# Designing a nanobody against a MerR-type domain

The target is an HTH MerR-type domain-containing protein from Tetragenococcus, and the binder covers a mostly helical stretch of its surface. Hydrophobic and aromatic side chains lie together there, bordered by charged residues and a short acidic loop.

Target sequence: MSYSIGELAKIVGMTVHGLRFYEKEGLVTPERQGKNRIYSEEDKKWIEFLIHMKETGMSIEDMKKYTELRQLEDPPVEELMQLYFYIEKRYKNS

Starting nanobody: QVQLVESGGGLVQPGRSLRLSCAASGYPFDFLPAAWYRQAPGKQRELVASIRLGRPPKYADSVKGRFTISRDNGKNTVYLQMNSLKPEDTAVYYCNVGRSGYWGQGTQVTVSS

Folding the sequences together gives this model.
């Protein structure tokens, strides 16, 4: 399943501008078909996860760090898990 | 609470197959690596196979061509298909969240004639 930027924006509740911002900041890297962005089902799930992190209070800078760490050849799973649990705990307490 | 629960181990004859399962919960399973390790008596725990979203799986040389790691993100489960089993595959097999301290309790695989 693949999505255009307009289709994905509607599904995840973002603006097209917001999705372009996420790409600019390195949070998502869709494939291109010519000028058009093509988002995979994996991209959709990743963006939904990013939205959840932001809603629970994670800064854009921390989201960028999480994204960078996840993309490493050998991701630091302990650090990624600690970031996730820290945010989840704050969400439940607020 | 992170939980990793392995199943599917057992006693089998050489040349046979087993499929191990690891049911995962309590963390963002889809976006983190999953791995199988094994530990034979008197030996150190060793990586068998690992898998992560968007990358080809990796395998120890000793199992390449015989073992296949896969995942079903809809079921939060990672699998290890073990074909052409040999006595040297005898070990406790552990599920792991990548290279982390999050481990299952293990499932015994014994390959004996």
């Amino acid at each position: 399943m693949s999505y255009s930027i307009g289709e994905l924006a509607k599904i995840v509740g973002m603006t097209v501008h917001g999705l372009r911002f996420y790409e600019k900041e390195g949070l998502v890297t869709p494939e291109r078909q010519g000028k058009n962005r093509i988002y995979s089902e994996e991209d959709k799930k990743w963006i939904e996860f990013l939205i959840h992190m932001k809603e629970t209070g994670m800064s854009i800078e921390d989201m960028k760090k999480y994204t960078e760490l996840r993309q490493l050849e050998d991701p630091p799973v302990e650090e990624l898990m600690q970031l996730y649990f820290y945010i989840e705990k704050r969400y439940k307490n607020s | 609470q992170v939980q990793l629960v392995e199943s599917g181990g057992g006693l089998v004859q050489p040349g046979r197959s087993l499929r191990l399962s690891c049911a995962a919960s309590g963390y963002p399973f889809d976006f983190l690596p999953a791995a199988w390790y094994r530990q034979a008596p008197g030996k150190q725990r060793e990586l068998v196979a690992s898998i992560r979203l968007g990358r080809p799986p990796k395998y120890a040389d000793s199992v390449k061509g015989r073992f296949t790691i896969s995942r079903d993100n809809g079921k939060n489960t990672v699998y290890l298909q073990m074909n052409s089993l040999k006595p040297e595959d005898t070990a406790v097999y552990y599920c792991n969240v990548g290279r982390s301290g999050y481990w299952g309790q293990g499932t015994q695989v014994t390959v004996s004639s």

Numbering is sequential along each chain, with no antibody scheme applied. At the start, the binder's CDR1 lies across target W46, F49, L80, M81 and Y84. CDR2 reaches the loop around target E73, and CDR3 meets target D74, V77 and E78.

All structures and binding outcomes here are computed, not measured. Each variant is built on the working design, the best one so far, and compared with it. Mutations are always in the binder.

1. Y27N, in CDR1, sharply lowers predicted affinity. The tyrosine rests against target M81, while the asparagine variant cannot be placed on the target with confidence. A short polar side chain probably cannot replace the ring's cover of this hydrophobic surface. The starting sequence remains the working design.

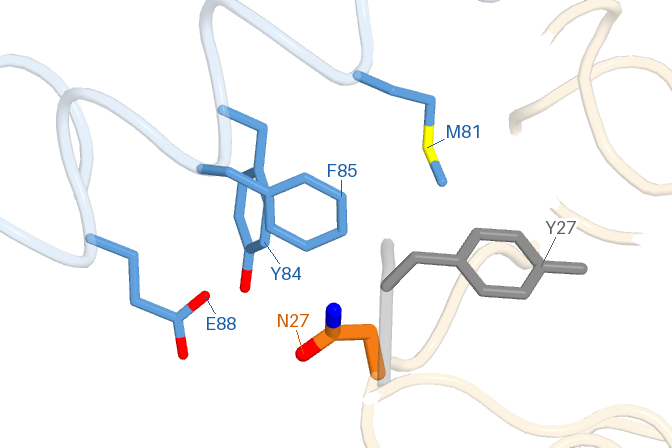
Y27N overlaid on the earlier design's pose near target M81, Y84 and F85, with the old side chain gray, the new one orange and target residues blue. The close-ups each come from a single predicted structure, whose polar contacts are dashed; the text goes by what most predictions agree on, which may be fewer bonds.

2. L53P in CDR2 and G101S in CDR3 together improve predicted binding. The proline gives up leucine's contact with target E42 and only grazes target R70. The serine keeps glycine's backbone hydrogen bond to target E78 and adds one through its side chain. That bond could explain the gain, but neither mutation is tested alone. Both enter the working design.

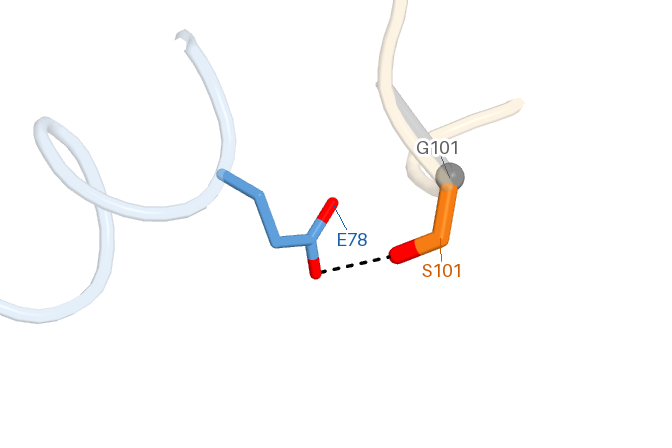
G101S beside target E78.

3. L32F, in CDR1, outperforms the working design in silico. Leucine touches target L80 and M81, and phenylalanine extends that contact to V77, which suggests that the ring fills this hydrophobic patch more completely. Nearby, binder D30 gains a salt bridge to target K45 but also comes close to the negatively charged target E42. F32 is kept.

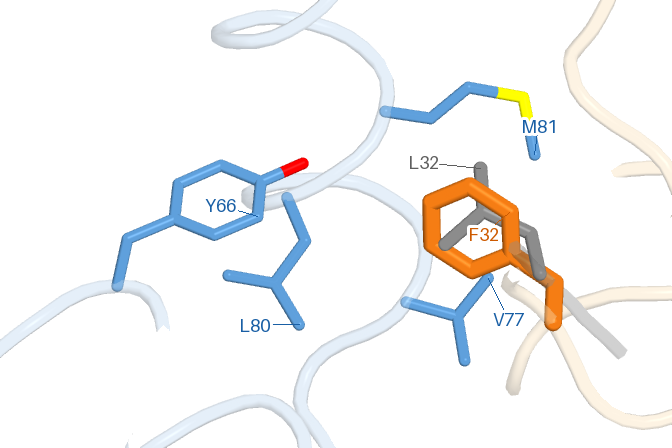
L32F among target Y66, V77, L80 and M81.

4. With Y27F, the predicted effect is negative. Both rings lie against target M81 and F85, so the local contacts do not explain the drop, though binder S101 loses its side-chain hydrogen bond to target E78. Since asparagine also fares poorly, the position seems to favor ring and hydroxyl together. Y27 stays.

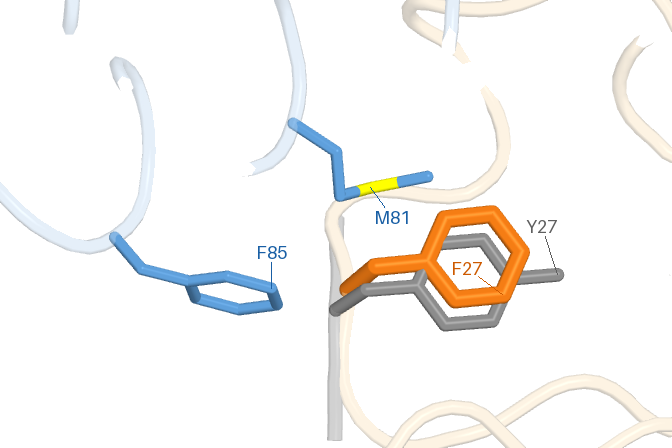
Y27F against target M81 and F85.

5. P28Y, in CDR1, underperforms by a wide margin in silico. The tyrosine retains proline's contact with target Y84 and even adds a backbone hydrogen bond to it. The cost may lie in loop shape, since proline restricts the backbone in a way tyrosine cannot. The working design keeps P28.

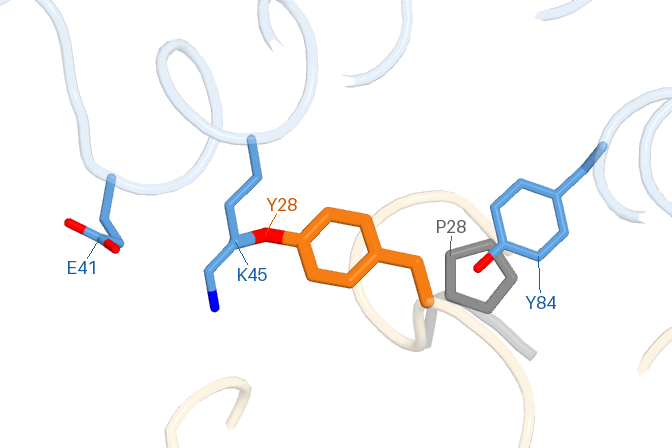
P28Y with target E41, K45 and Y84.

6. Predicted affinity is lower with G26S, at the start of CDR1. Either residue only brushes target F85, and elsewhere binder R52 loses some contact with target E73. The interface offers no clear explanation, but glycine may allow a backbone turn that serine strains. The mutation is dropped.

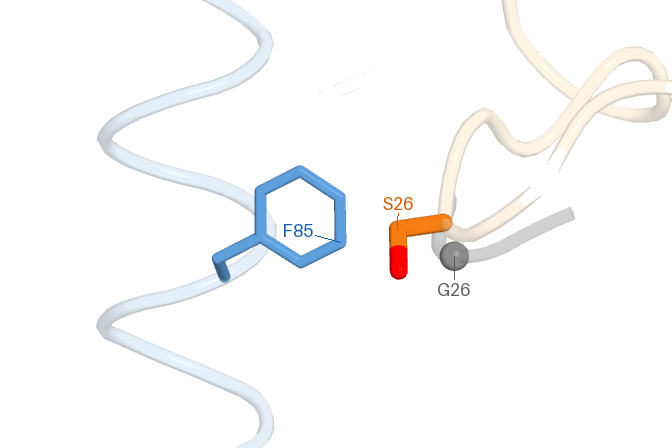
G26S near target F85.

7. Combining F31E in CDR1 with R52Q in CDR2 greatly reduces predicted binding. F31 nestles among target K45, W46, F49 and Y84, whereas glutamate keeps only F49 from that group and forms a salt bridge with target R70. R52 hydrogen-bonds to the backbone of target L72 and E73, while glutamine merely skims target P75. Either loss could be costly, and their shares cannot be separated. Both mutations are discarded.

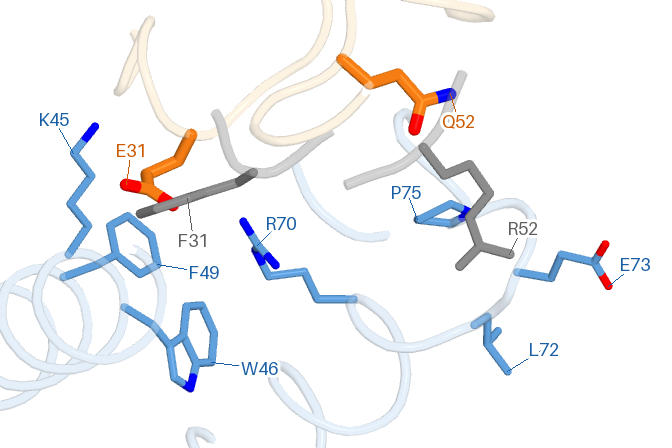
F31E and R52Q with target K45, W46, F49, R70 and E73.

8. For D30S, in CDR1, predicted affinity is higher. Aspartate pairs with target K45 but sits close to the like charge of target E42. Serine touches both only lightly, along with target R70, and the binder's framework residue N73 now meets E42. Relieving the repulsion seems to be worth more than the salt bridge. S30 joins the working design.

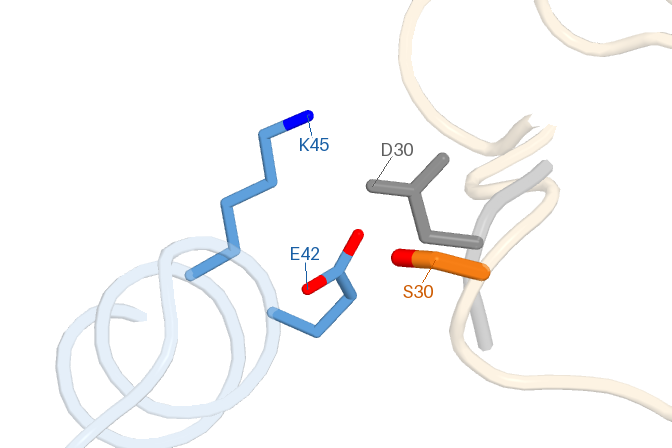
D30S beside target E42 and K45.

9. S101R and Y102R, both in CDR3, leave predicted binding essentially unchanged. R101 hydrogen-bonds to target E78 through its backbone, in place of serine's side-chain bond. R102 forms a salt bridge with E78 but gives up tyrosine's contact with target M81. The gains and losses may cancel, and the pair is not adopted.

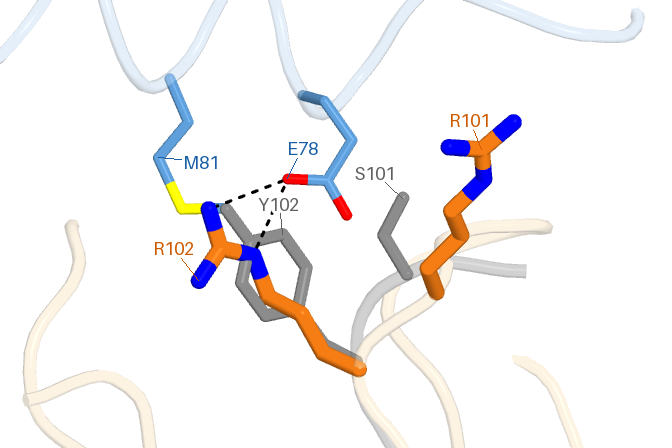
S101R and Y102R near target E78 and M81.

10. The predicted effect of A34M, at the end of CDR1, is positive. Neither residue makes lasting contact with the target, so the benefit is presumably indirect, perhaps from methionine filling space inside the nanobody and supporting the loop. Binder Y27 gains contact with target F85, although binder R52 loses a salt bridge to target E73. M34 is carried forward.

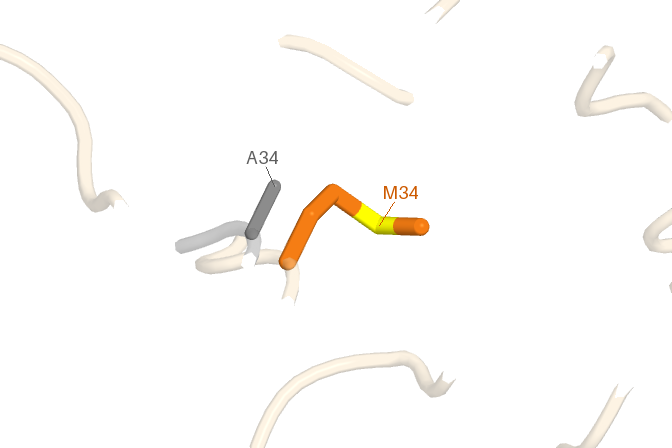
A34M, with no target residue close enough to be drawn.

11. S30K in CDR1 with V97I in CDR3 gives much lower predicted affinity. Lysine loses serine's light touch on target E42, K45 and R70. Isoleucine only grazes target V77 and M81, where valine sits firmly against M81. Binder Y27 and F31 also lose contacts, hinting that added bulk at one site or both displaces CDR1. The working design is left as it is.

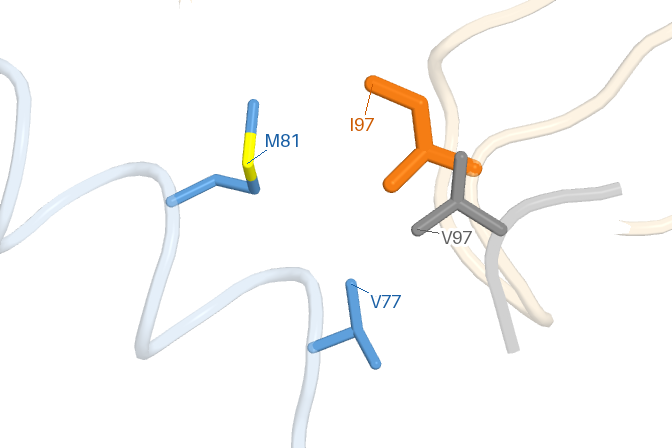
V97I near target V77 and M81.

12. F32L in CDR1 and G98A in CDR3 together underperform badly in silico. Leucine still reaches target L80 and M81 but loses V77, while position 98 is only marginally in touch with V77 as either glycine or alanine. The lost ring is the likelier cause, given variant 3, though this pair alone cannot settle it. Neither mutation is kept.

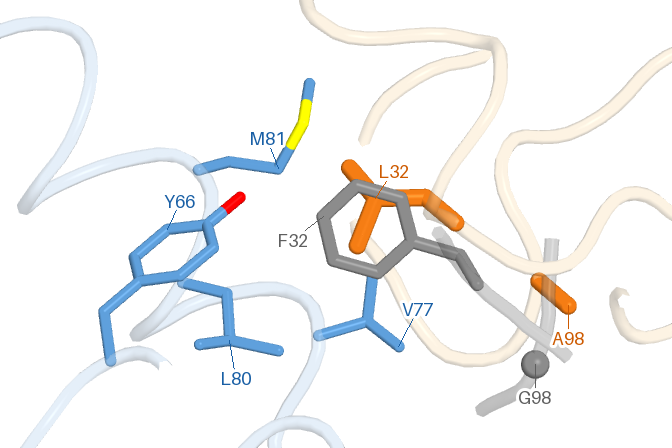
F32L and G98A with target Y66, V77, L80 and M81.

13. P56S, in CDR2, makes no real difference to predicted binding. Neither proline nor serine engages the target consistently, and the only shift elsewhere brings binder S30 against target E42. This proline appears to matter less than P28, but with nothing gained it stays.

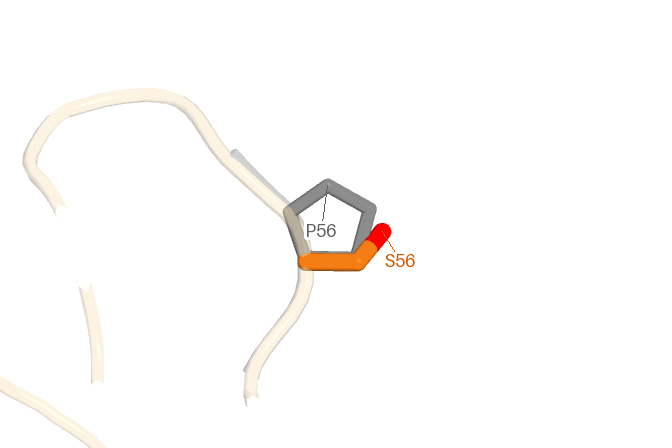
P56S, with no target residue near enough to show.

14. Predicted binding is improved by R55G, in CDR2. Arginine forms a salt bridge with target E73 and a hydrogen bond to the backbone of target Q71, and glycine replaces neither. Binder R52, however, trades its hydrogen bonds to the target backbone for a salt bridge with E73, and binder P33 settles against target P75. Glycine may let the loop relax, or ease the crowding of positive charges around E73. The working design takes G55.

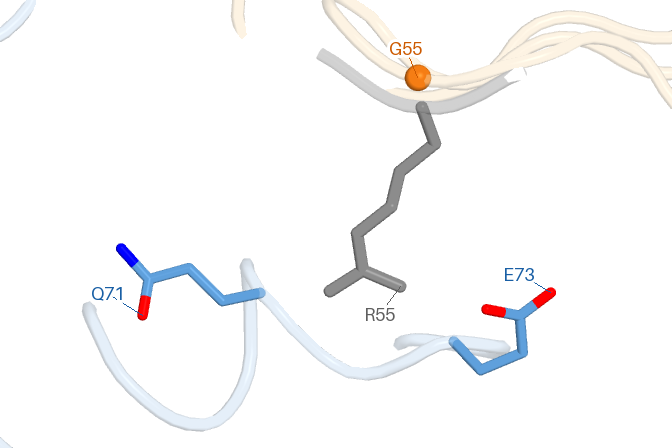
R55G beside target Q71 and E73.

15. S30R has a strongly negative predicted effect. Arginine presses against target E42 and K45 and forms a salt bridge with E42, far more engagement than serine offers. It also puts a bulky positive group beside K45. With aspartate, arginine and the lysine-containing pair all behind serine, this mixed-charge patch seems to suit a small, neutral residue. S30 is retained.

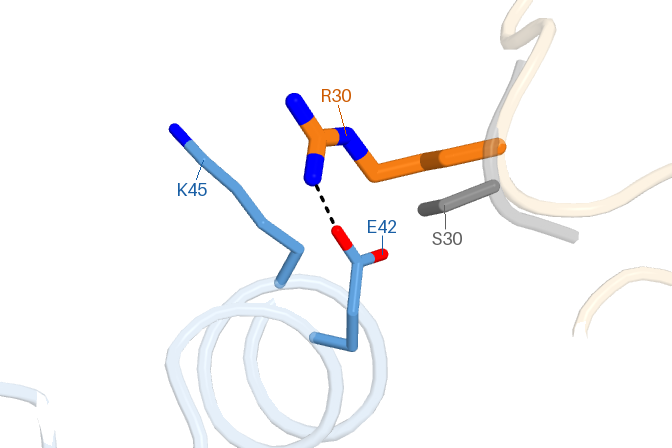
S30R with target E42 and K45.

16. With G98A alone, predicted binding is about the same. Alanine, like glycine, hardly reaches target V77, and the binder's loss of contacts from P33 to target P75 and from S100 to V77 has no evident cost. The methyl group appears tolerated, which points to F32L as the problem in variant 12. G98 remains.

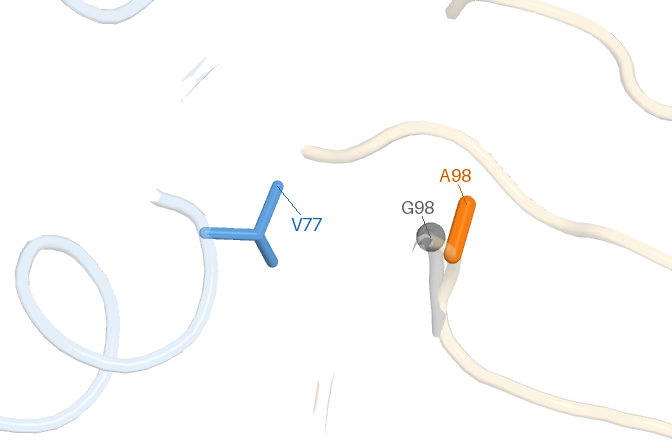
G98A next to target V77.

17. F32L on its own leaves predicted affinity far lower. Leucine again holds target L80 and M81 but misses V77, and binder Y27, F31 and P33 lose contact with target F85, Y84 and P75, respectively. This isolates the effect of position 32 and suggests that its ring helps seat the whole of CDR1. The working design keeps F32.

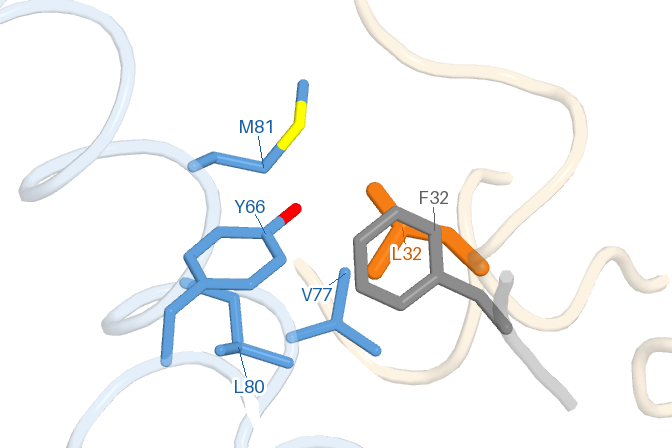
F32L among target Y66, V77, L80 and M81.

18. With V97Y, predicted binding is heavily reduced. Tyrosine adds target V77 to valine's contact with target M81, but binder S100 loses V77 and binder Y102 loses M81. The ring probably crowds out its CDR3 neighbors. The isoleucine-containing variant is consistent with limited room here, though it carries a second mutation. V97 stays.

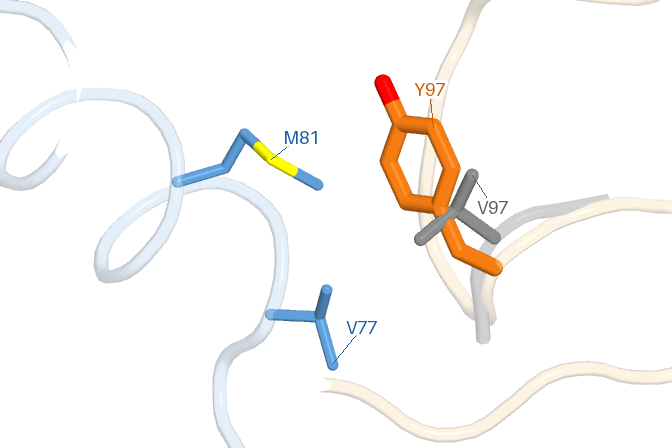
V97Y against target V77 and M81.

The best design overall is variant 14, carrying D30S, L32F, A34M, L53P, R55G and G101S. It far outperforms the starting nanobody in silico, and its interface is predicted with confidence.

Final sequence: QVQLVESGGGLVQPGRSLRLSCAASGYPFSFFPMAWYRQAPGKQRELVASIRPGGPPKYADSVKGRFTISRDNGKNTVYLQMNSLKPEDTAVYYCNVGRSSYWGQGTQVTVSS

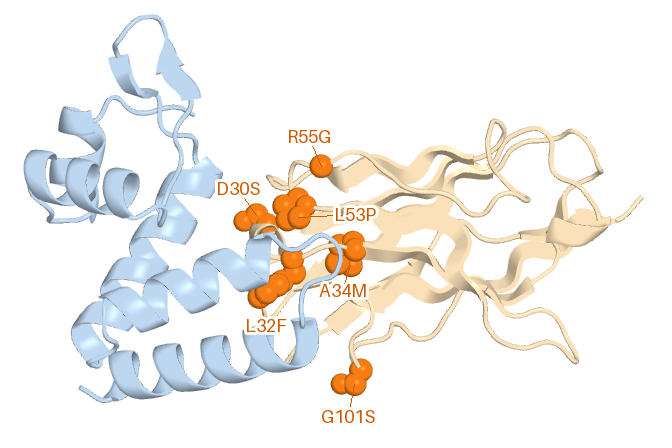
The final complex, with the target pale blue, the binder pale orange and the side chains that differ from the start shown as orange spheres.

## What this target wants from a binder

The predictions favor an aromatic CDR1 spread over the target's hydrophobic helical surface. Binder F32 covers target V77, L80 and M81, and binder Y27 covers M81 and F85. Binder F31 lies among target K45, W46, F49 and Y84, although its importance is tested only in a pair. The loop also does best with G26, P28 and a methionine at 34 that makes no steady target contact.

Around that core, the favored design meets the target's acids with polar partners. Binder R52 and K58 pair with target E73, binder R99 pairs with target D74, and binder S101 hydrogen-bonds to target E78. Modest side chains are preferred elsewhere in the binder: serine at 30, glycine at 55 and valine at 97, beside target M81.

The predictions argue against shrinking the ring at 32, replacing the tyrosine at 27, placing charge at 30 or putting a bulky ring at 97. They also caution against judging a mutation by its salt bridges, since predicted binding improves when D30 and R55 give theirs up and falls when R30 gains one.